# Nanobody substitutions against a STAS domain-containing protein

The target is a STAS domain-containing protein.

Target sequence: MPSIATMAETLCALPLDGEIVLDVSALAAPDLSVVQLIHSLRSEATAQGGDVRLSAPAGEALTALLHRGGFTDAMTPDDNAFWFHGVPLQ

Starting nanobody, numbered sequentially along its chain: QLQLVESGGGLVQPGGSLRLSCEASGSTSGIIAMAWYRQAPGKQRELVAWIFNSGLFIYADSVKGRFTISRDNAKNTVYLQMNSLRPEDTAIYYCAALETRDGIPYRHWGKGTPVTVSS

The two are predicted to dock like this:
């Protein structure tokens, strides 16, 4: 079974050196695999000199998933800007 | 054996609209995402949009708000609605699919459909 990293590497082998917008508003039931894919896209885009951003701050379901997955425990300012557009989360 | 066939390209005036279609056929059960890329003369192929089975959408910033990717899962067909077209959108548009088989990811490309935006 391929790892999430293998799938992300395959997707990211294509040009990602531009500015890319992710729309997560249609994710009805997000899971950790989507979060890991997004992390991989951010990393690869940065390595190619590009940029990835969300079209809007993470919605309720994705925010809850990020909390349950531990992603918010030691969130950097860059991560907060990415996921929540700089709005602190309680 | 996965085949991707694009259609809907053509000549359109600036400010116009065009709808591209890409039908996937053959062994389609492993498709997890479909996409549009484009290649202008003398440039490298660049991302336009992805749509994932999960409902994740990805757009190049340059087309966000003008282009919309959508799909009909029953037909394994992806669409690209292109509005407010500009001469800079002139390119060959390629359909792509990401497939997994036995846990291994594969990428597939269509032959492309040309789009010319010119007065």
């Amino acid at each position: 079974m391929p790892s999430i990293a293998t799938m992300a590497e395959t997707l990211c082998a294509l040009p990602l050196d531009g500015e890319i917008v992710l729309d997560v508003s249609a994710l009805a039931a997000p899971d950790l695999s989507v979060v890991q894919l997004i992390h991989s896209l951010r990393s690869e885009a940065t390595a190619q000199g590009g940029d990835v951003r969300l079209s809007a701050p993470a919605g309720e379901a994705l925010t809850a998933l990020l909390h349950r997955g531990g992603f918010t425990d030691a969130m950097t300012p860059d991560d907060n800007a990415f996921w929540f557009h700089g709005v602190p989360l309680q | 054996q996965l085949q991707l066939v694009e259609s809907g390209g053509g000549l359109v005036q600036p400010g116009g609209s065009l709808r591209l279609s890409c039908e996937a056929s053959g062994s389609t059960s492993g498709i997890i995402a479909m996409a549009w890329y484009r290649q202008a003369p003398g440039k490298q192929r660049e991302l336009v949009a992805w749509i994932f089975n999960s409902g994740l959408f990805i757009y190049a910033d340059s087309v966000k708000g003008r282009f919309t990717i959508s799909r009909d899962n029953a037909k394994n067909t992806v669409y690209l609605q292109m509005n407010s077209l500009r001469p800079e959108d002139t390119a060959i548009y390629y359909c792509a699919a990401l497939e997994t088989r036995d846990g291994i990811p594969y990428r597939h490309w269509g032959k492309g459909t040309p789009v010319t935006v010119s007065s």

All structures and binding effects described here are predicted by computer rather than measured in a laboratory.

## I58F

What happens when the binder's Ile58, in CDR2, becomes phenylalanine?

The mutant comes out behind in the prediction, so the starting design remains the baseline. Ile58 rests against the target's Leu22. Phe58 cannot be placed reliably, so its contacts offer no explanation, though a rigid ring may fit poorly here.

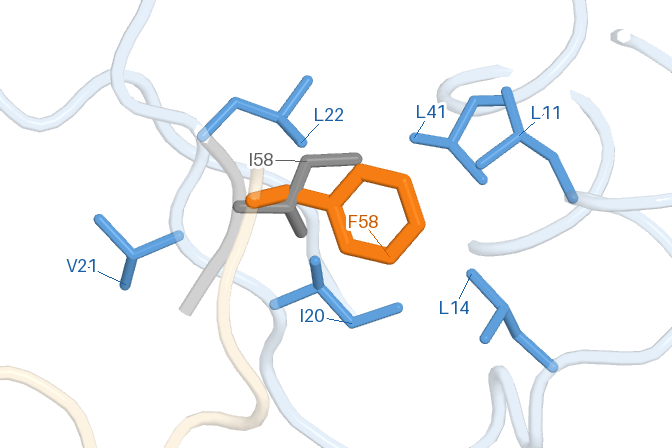
I58F near target Leu11, Leu14, Ile20, Leu22 and Leu41, with the old side chain gray, the new one orange and target residues blue. These views use one predicted model apiece and draw its polar contacts as dashes; the discussion ignores those that don't recur across predictions.

## T100Y

How does tyrosine compare with threonine at binder position 100, in CDR3?

It is predicted to be helpful, and T100Y joins the baseline. Thr100 makes no consistent contact, whereas Tyr100 reaches the target's Pro2 and Thr6. The binder's Arg107 also gains contact with target Ala13. The longer side chain may help by bridging a gap to the target.

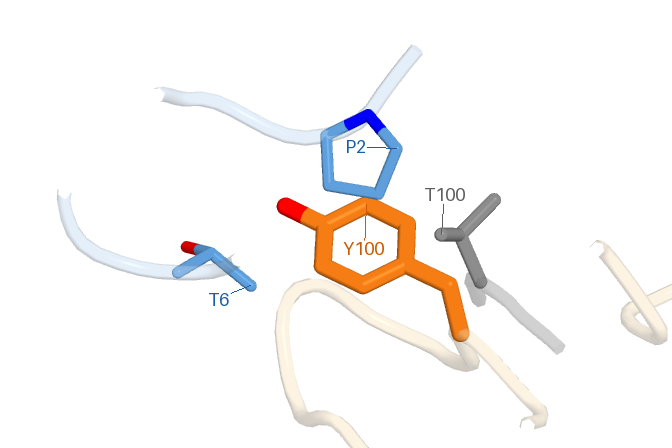
T100Y beside target Pro2 and Thr6.

## F52I

What comes of replacing the binder's Phe52, in CDR2, with isoleucine?

The prediction hardly moves, and the baseline keeps Phe52. The ring touches target Leu37, while isoleucine touches Leu11. Elsewhere, binder Tyr37 and Leu98 gain contacts with target Leu14 and Leu11, but binder Leu56 and Ile58 lose theirs with target Leu37 and Leu41. This looks like an even trade of hydrophobic contacts.

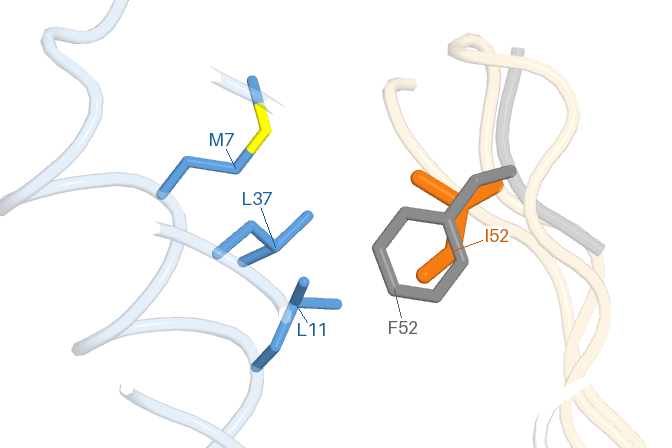
F52I among target Met7, Leu11 and Leu37.

## R107L

How does the binder fare with leucine in place of Arg107 in CDR3?

This mutant comes out ahead in the prediction and becomes the baseline. Arg107 touches target Ala13 and hydrogen-bonds to its backbone. Leu107 instead lies against target Thr10 and Leu14, and binder Tyr37 also meets Leu14. Covering this largely nonpolar patch seems to outweigh losing the hydrogen bond and the contacts of binder Leu56, Ile58 and Leu98 with target Leu37, Leu41 and Thr10, respectively.

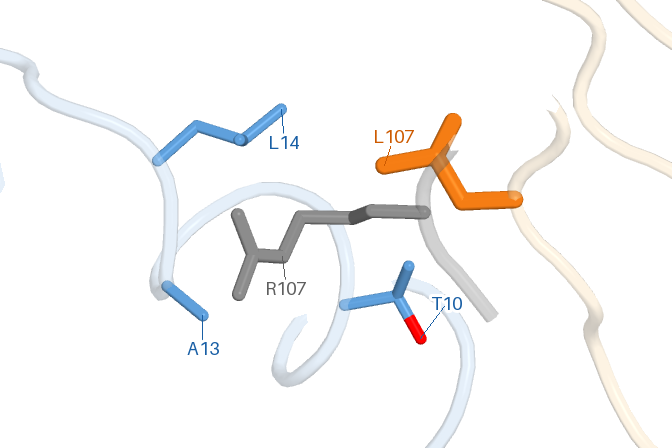
R107L with target Thr10, Ala13 and Leu14.

## I58W

What does tryptophan do in place of the binder's Ile58?

It is predicted to be very harmful, and Ile58 stays. Trp58 keeps the contact with target Leu22 and adds Ile20 and Leu41, while binder Leu56 reaches target Val24. More contacts need not mean a better fit: since phenylalanine also falls behind, this hydrophobic site probably suits a compact side chain better than an aromatic one.

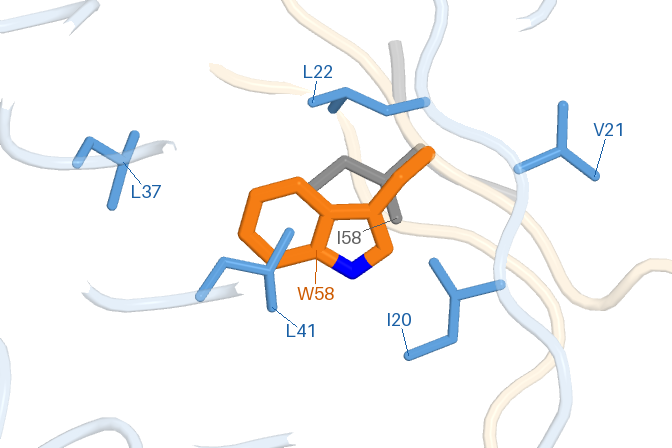
I58W among target Ile20, Val21, Leu22, Leu37 and Leu41.

## G55A

What is the effect of adding a methyl group to the binder's Gly55, in CDR2?

The alanine mutant falls far behind in the prediction and is set aside. Gly55 only grazes target Asp23, Ala26 and Leu27, while Ala55 settles against Ala26. Binder Ile32 and Leu98 gain contacts with target Pro2 and Thr10, and binder Phe52 loses target Leu37. These shifts hardly explain so large a drop. The loop may need a backbone shape that only glycine adopts easily.

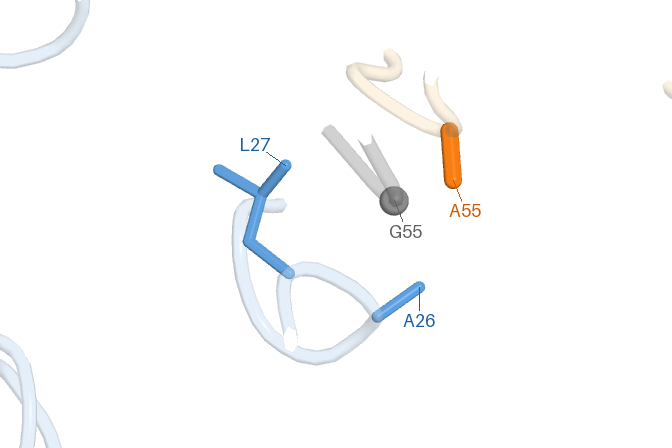
G55A next to target Ala26 and Leu27.

## P105L

How does leucine perform in place of the binder's Pro105, in CDR3?

The substitution is predicted to be strongly harmful, so the baseline is unchanged. Pro105 sits against Thr6 in a target helix. The position of Leu105 is too uncertain to interpret its contacts. Proline restricts the backbone, and removing it may loosen the loop.

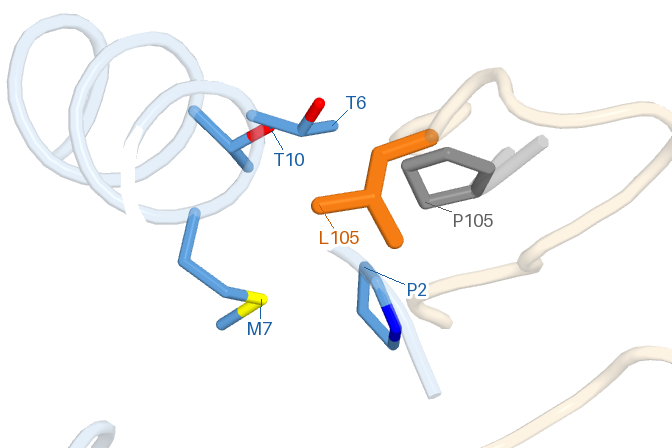
P105L near target Pro2, Thr6, Met7 and Thr10.

## P105V

And what if Pro105 becomes valine?

This mutant also comes out far behind in the prediction, and proline stays. Val105 retains target Thr6 and adds Pro2 and Thr10, while binder Leu56 and Ile58 pick up target Ile38 and Leu41. Those gains leave the result unexplained and suggest that loop shape matters more here than added contact.

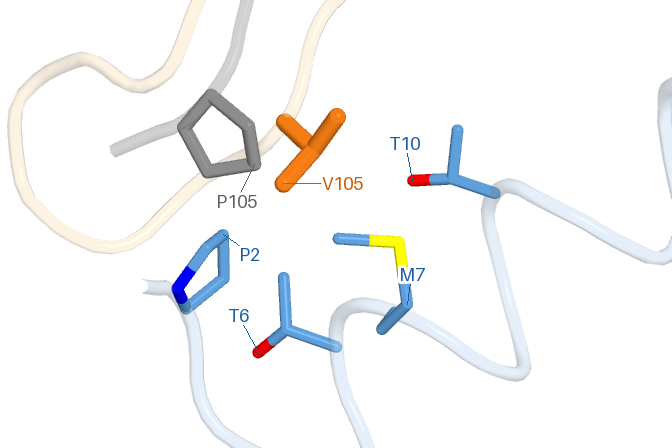
P105V alongside target Pro2, Thr6, Met7 and Thr10.

## S54D

What follows when the binder's Ser54, in CDR2, becomes a negatively charged aspartate?

The change is predicted to be harmless but no help, and it is not kept. Ser54 only brushes target Ala26, Leu27 and Ala28. Asp54 makes firmer contact with Leu27, but a leucine side chain has little to offer a carboxylate, which may be why nothing is gained.

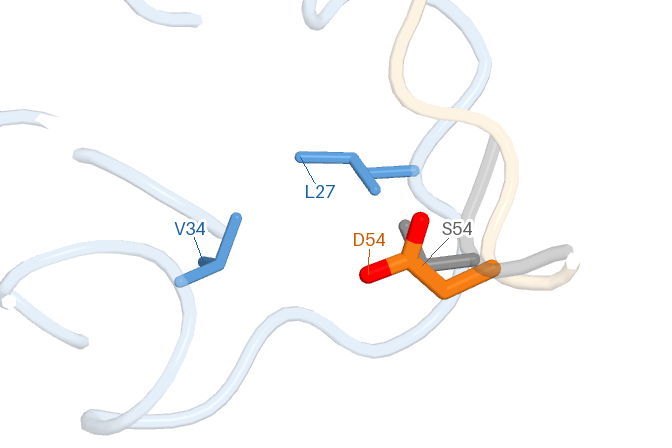
S54D with target Leu27 and Val34.

## S54Y

How does tyrosine compare with Ser54?

The two come out about level in the prediction, so serine remains. Tyr54 lies against target Leu27 and Val34, and its backbone hydrogen-bonds to that of target Ala28. The cost of bringing a polar hydroxyl toward a hydrophobic surface may offset these additions.

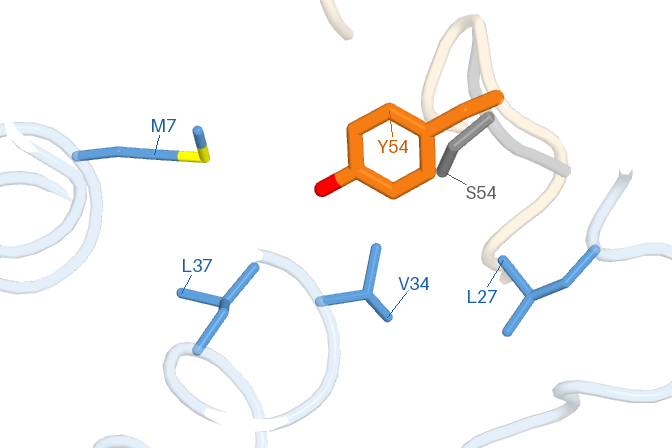
S54Y among target Met7, Leu27, Val34 and Leu37.

## S54M

What about a flexible methionine in place of Ser54?

The predicted effect is neutral, and the baseline stands. Met54 reaches target Val34, while binder Phe52 loses its contact with target Leu37. One nonpolar contact may simply be replacing another.

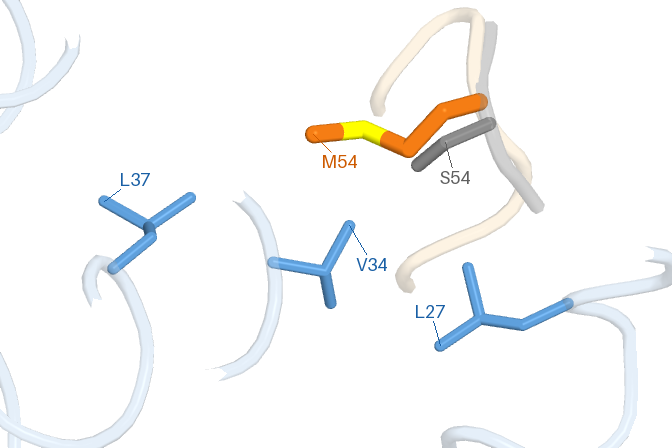
S54M near target Leu27, Val34 and Leu37.

## P105Y

What happens when the binder's Pro105 gives way to tyrosine?

The prediction puts this mutant far behind, and it is dropped. Tyr105 extends along the target helix, touching Met7 and Thr10 as well as proline's partner, Thr6. Leucine, valine and tyrosine differ in size and shape yet all cost heavily, which points to the loss of proline's backbone constraint as the likely cause.

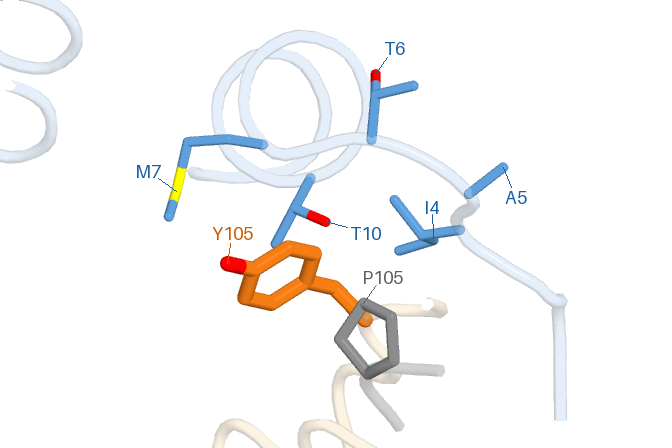
P105Y beside target Ile4, Ala5, Thr6, Met7 and Thr10.

## G55M

How does the binder respond to methionine in place of Gly55?

The substitution is predicted to be very harmful, so glycine is retained. Met55 leans on target Leu27, which glycine only skims. Binder Lys64 gains a salt bridge to target Asp23, and binder Ile58 and Leu98 reach target Leu41 and Thr10. None of this accounts for the drop. As with alanine, a side chain here may strain the loop.

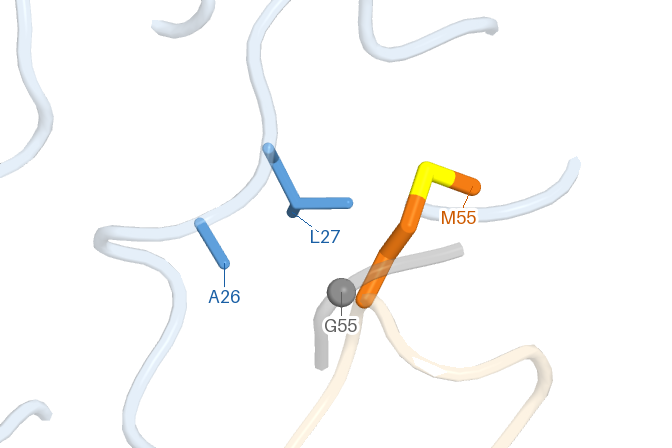
G55M with target Ala26 and Leu27.

## Y100T

What does returning the binder's Tyr100 to threonine do in the present baseline?

It is predicted to be harmless, with no gain either, so Tyr100 stays. Both residues touch target Pro2, and only tyrosine hydrogen-bonds to the backbone of target Met7. Tyrosine's earlier advantage does not reappear with Leu107 present, so its value may depend on the rest of CDR3.

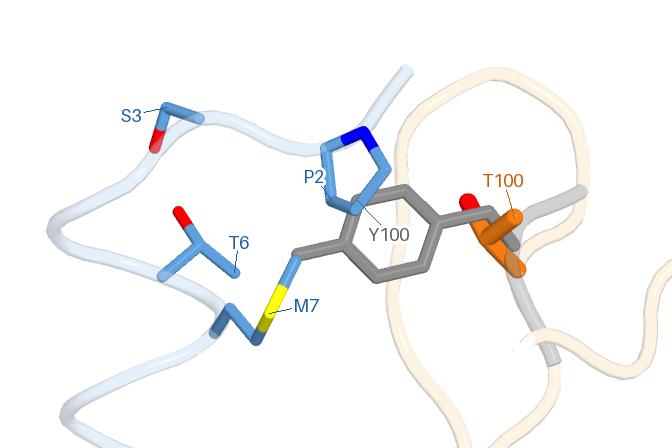
Y100T near target Pro2, Ser3, Thr6 and Met7.

## S54F

What is the result of putting phenylalanine in place of the binder's Ser54?

The mutant comes out ahead in the prediction, and S54F enters the baseline. Where serine makes only glancing contact, Phe54 nestles against target Met7, Leu27 and Val34. Binder Tyr100 gains a hydrogen bond to target Thr6, although binder Phe52 loses target Leu37. Unlike aspartate, tyrosine and methionine, phenylalanine engages Met7, suggesting that a broad, wholly nonpolar ring best spans this patch.

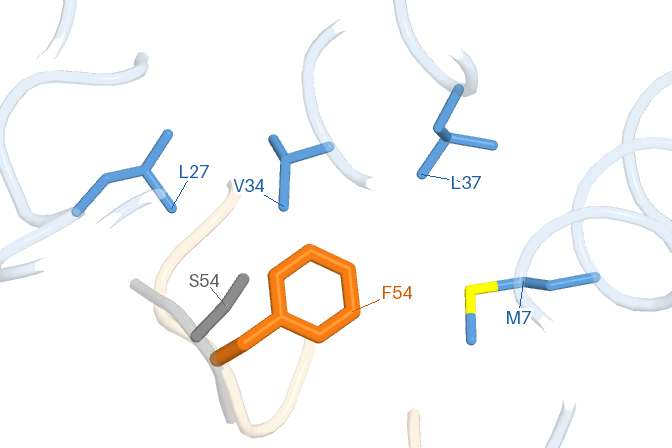
S54F among target Met7, Leu27, Val34 and Leu37.

## Y59F

What changes when the binder's Tyr59, in CDR2, loses its hydroxyl to become phenylalanine?

The substitution is predicted to be helpful and is carried into the baseline. Both residues make the same backbone hydrogen bond with Val21 in a target strand. The contacts do not explain the gain, but they suggest that this pairing has no need of the hydroxyl.

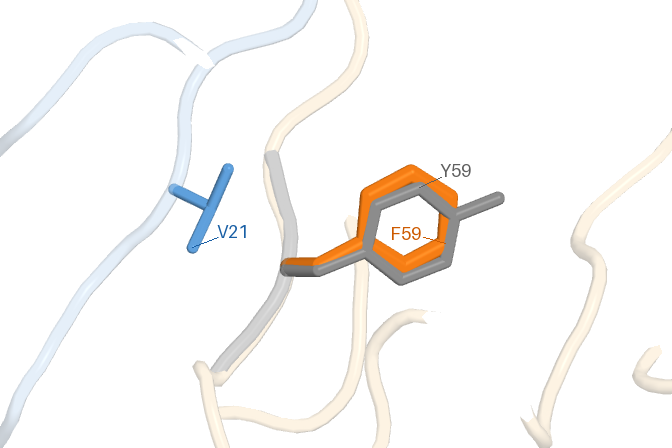
Y59F next to target Val21.

## G55Y

How does tyrosine fare in place of the binder's Gly55?

It lands far behind in the prediction, and Gly55 remains. Tyr55 turns glycine's faint contact with target Ala26 into a firmer one, and binder Trp50 gains target Leu14. Binder Phe52 loses target Met7, and binder Tyr100 trades its hydrogen bond to target Thr6 for simple contact. With small, flexible and aromatic replacements all costly, a backbone requirement for glycine is the simplest inference.

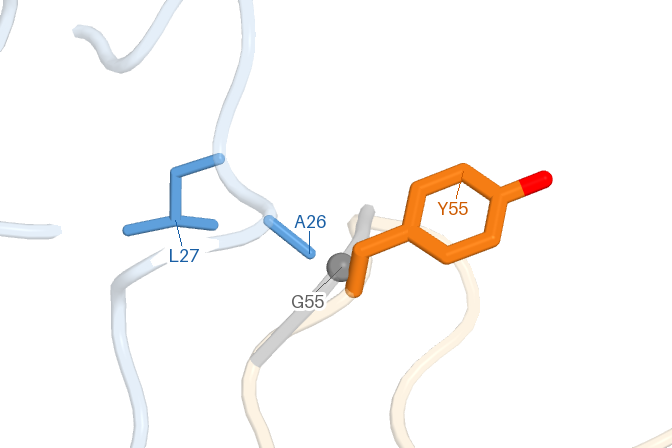
G55Y beside target Ala26 and Leu27.

## F57M

What does methionine do in place of the binder's Phe57, in CDR2?

It is predicted to be harmful, so the baseline keeps Phe57. Met57 preserves the backbone hydrogen bond with target Asp23 and also rests against that residue. Binder Lys64 forms a salt bridge to Asp23, while binder Tyr100 loses its hydrogen bond to target Thr6. Contacts with target Leu14 and Ile20 pass from binder Tyr37 and Leu47 to Trp50 and Ile58. Such scattered changes suggest that the ring helps set how the whole binder sits.

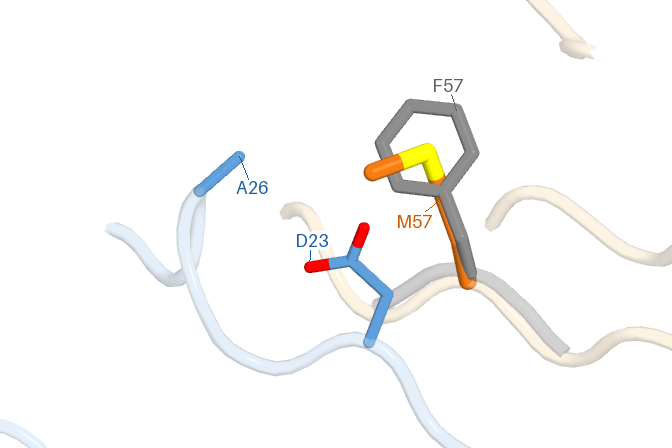
F57M with target Asp23 and Ala26.

## The resulting design and what this target favors

The best design overall carries S54F, Y59F, T100Y and R107L. It comes out far ahead of the starting design in the prediction, and its interface is modelled with confidence.

Final sequence: QLQLVESGGGLVQPGGSLRLSCEASGSTSGIIAMAWYRQAPGKQRELVAWIFNFGLFIFADSVKGRFTISRDNAKNTVYLQMNSLRPEDTAIYYCAALEYRDGIPYLHWGKGTPVTVSS

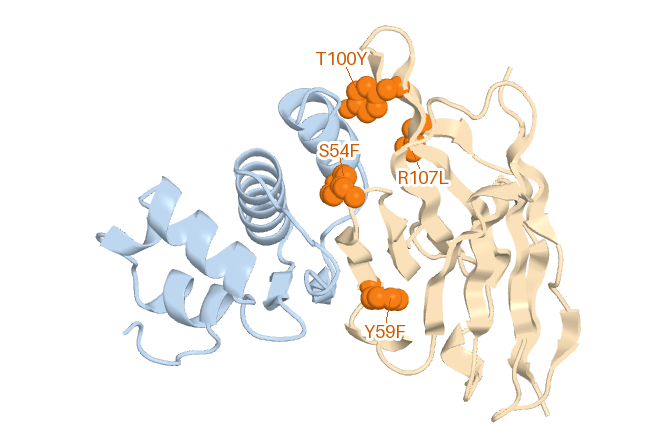
The whole final complex, with the target pale blue, the binder pale orange and the side chains that differ from the start as orange spheres.

The predictions favor a binder that pairs its backbone with the target's strand. Binder Phe57, Phe59 and Asp61 hydrogen-bond to target Asp23, Val21 and Glu19, and Asp61 adds a salt bridge to target Arg53. Side chains still matter along this stretch: phenylalanine is preferred to methionine at 57 and to tyrosine at 59, while position 58 does best with a compact isoleucine against target Leu22.

They also favor nonpolar cover for the target's helices and nearby residues. Binder Phe54 spans target Met7 and Val34, and binder Trp50 and Phe52 meet target Leu11, with isoleucine tolerated at 52. Binder Leu107 covers target Thr10 and Leu14, joined at Leu14 by framework residues Tyr37 and Trp109. Binder Tyr100 adds hydrogen bonds to target Thr6 and Met7, though its edge over threonine is uncertain.

The predictions argue against aromatic rings at binder position 58, arginine at 107, and replacing Gly55 or Pro105, which probably shape their loops. Every substitution tried at those last two positions is predicted to be very harmful, even when it adds contacts.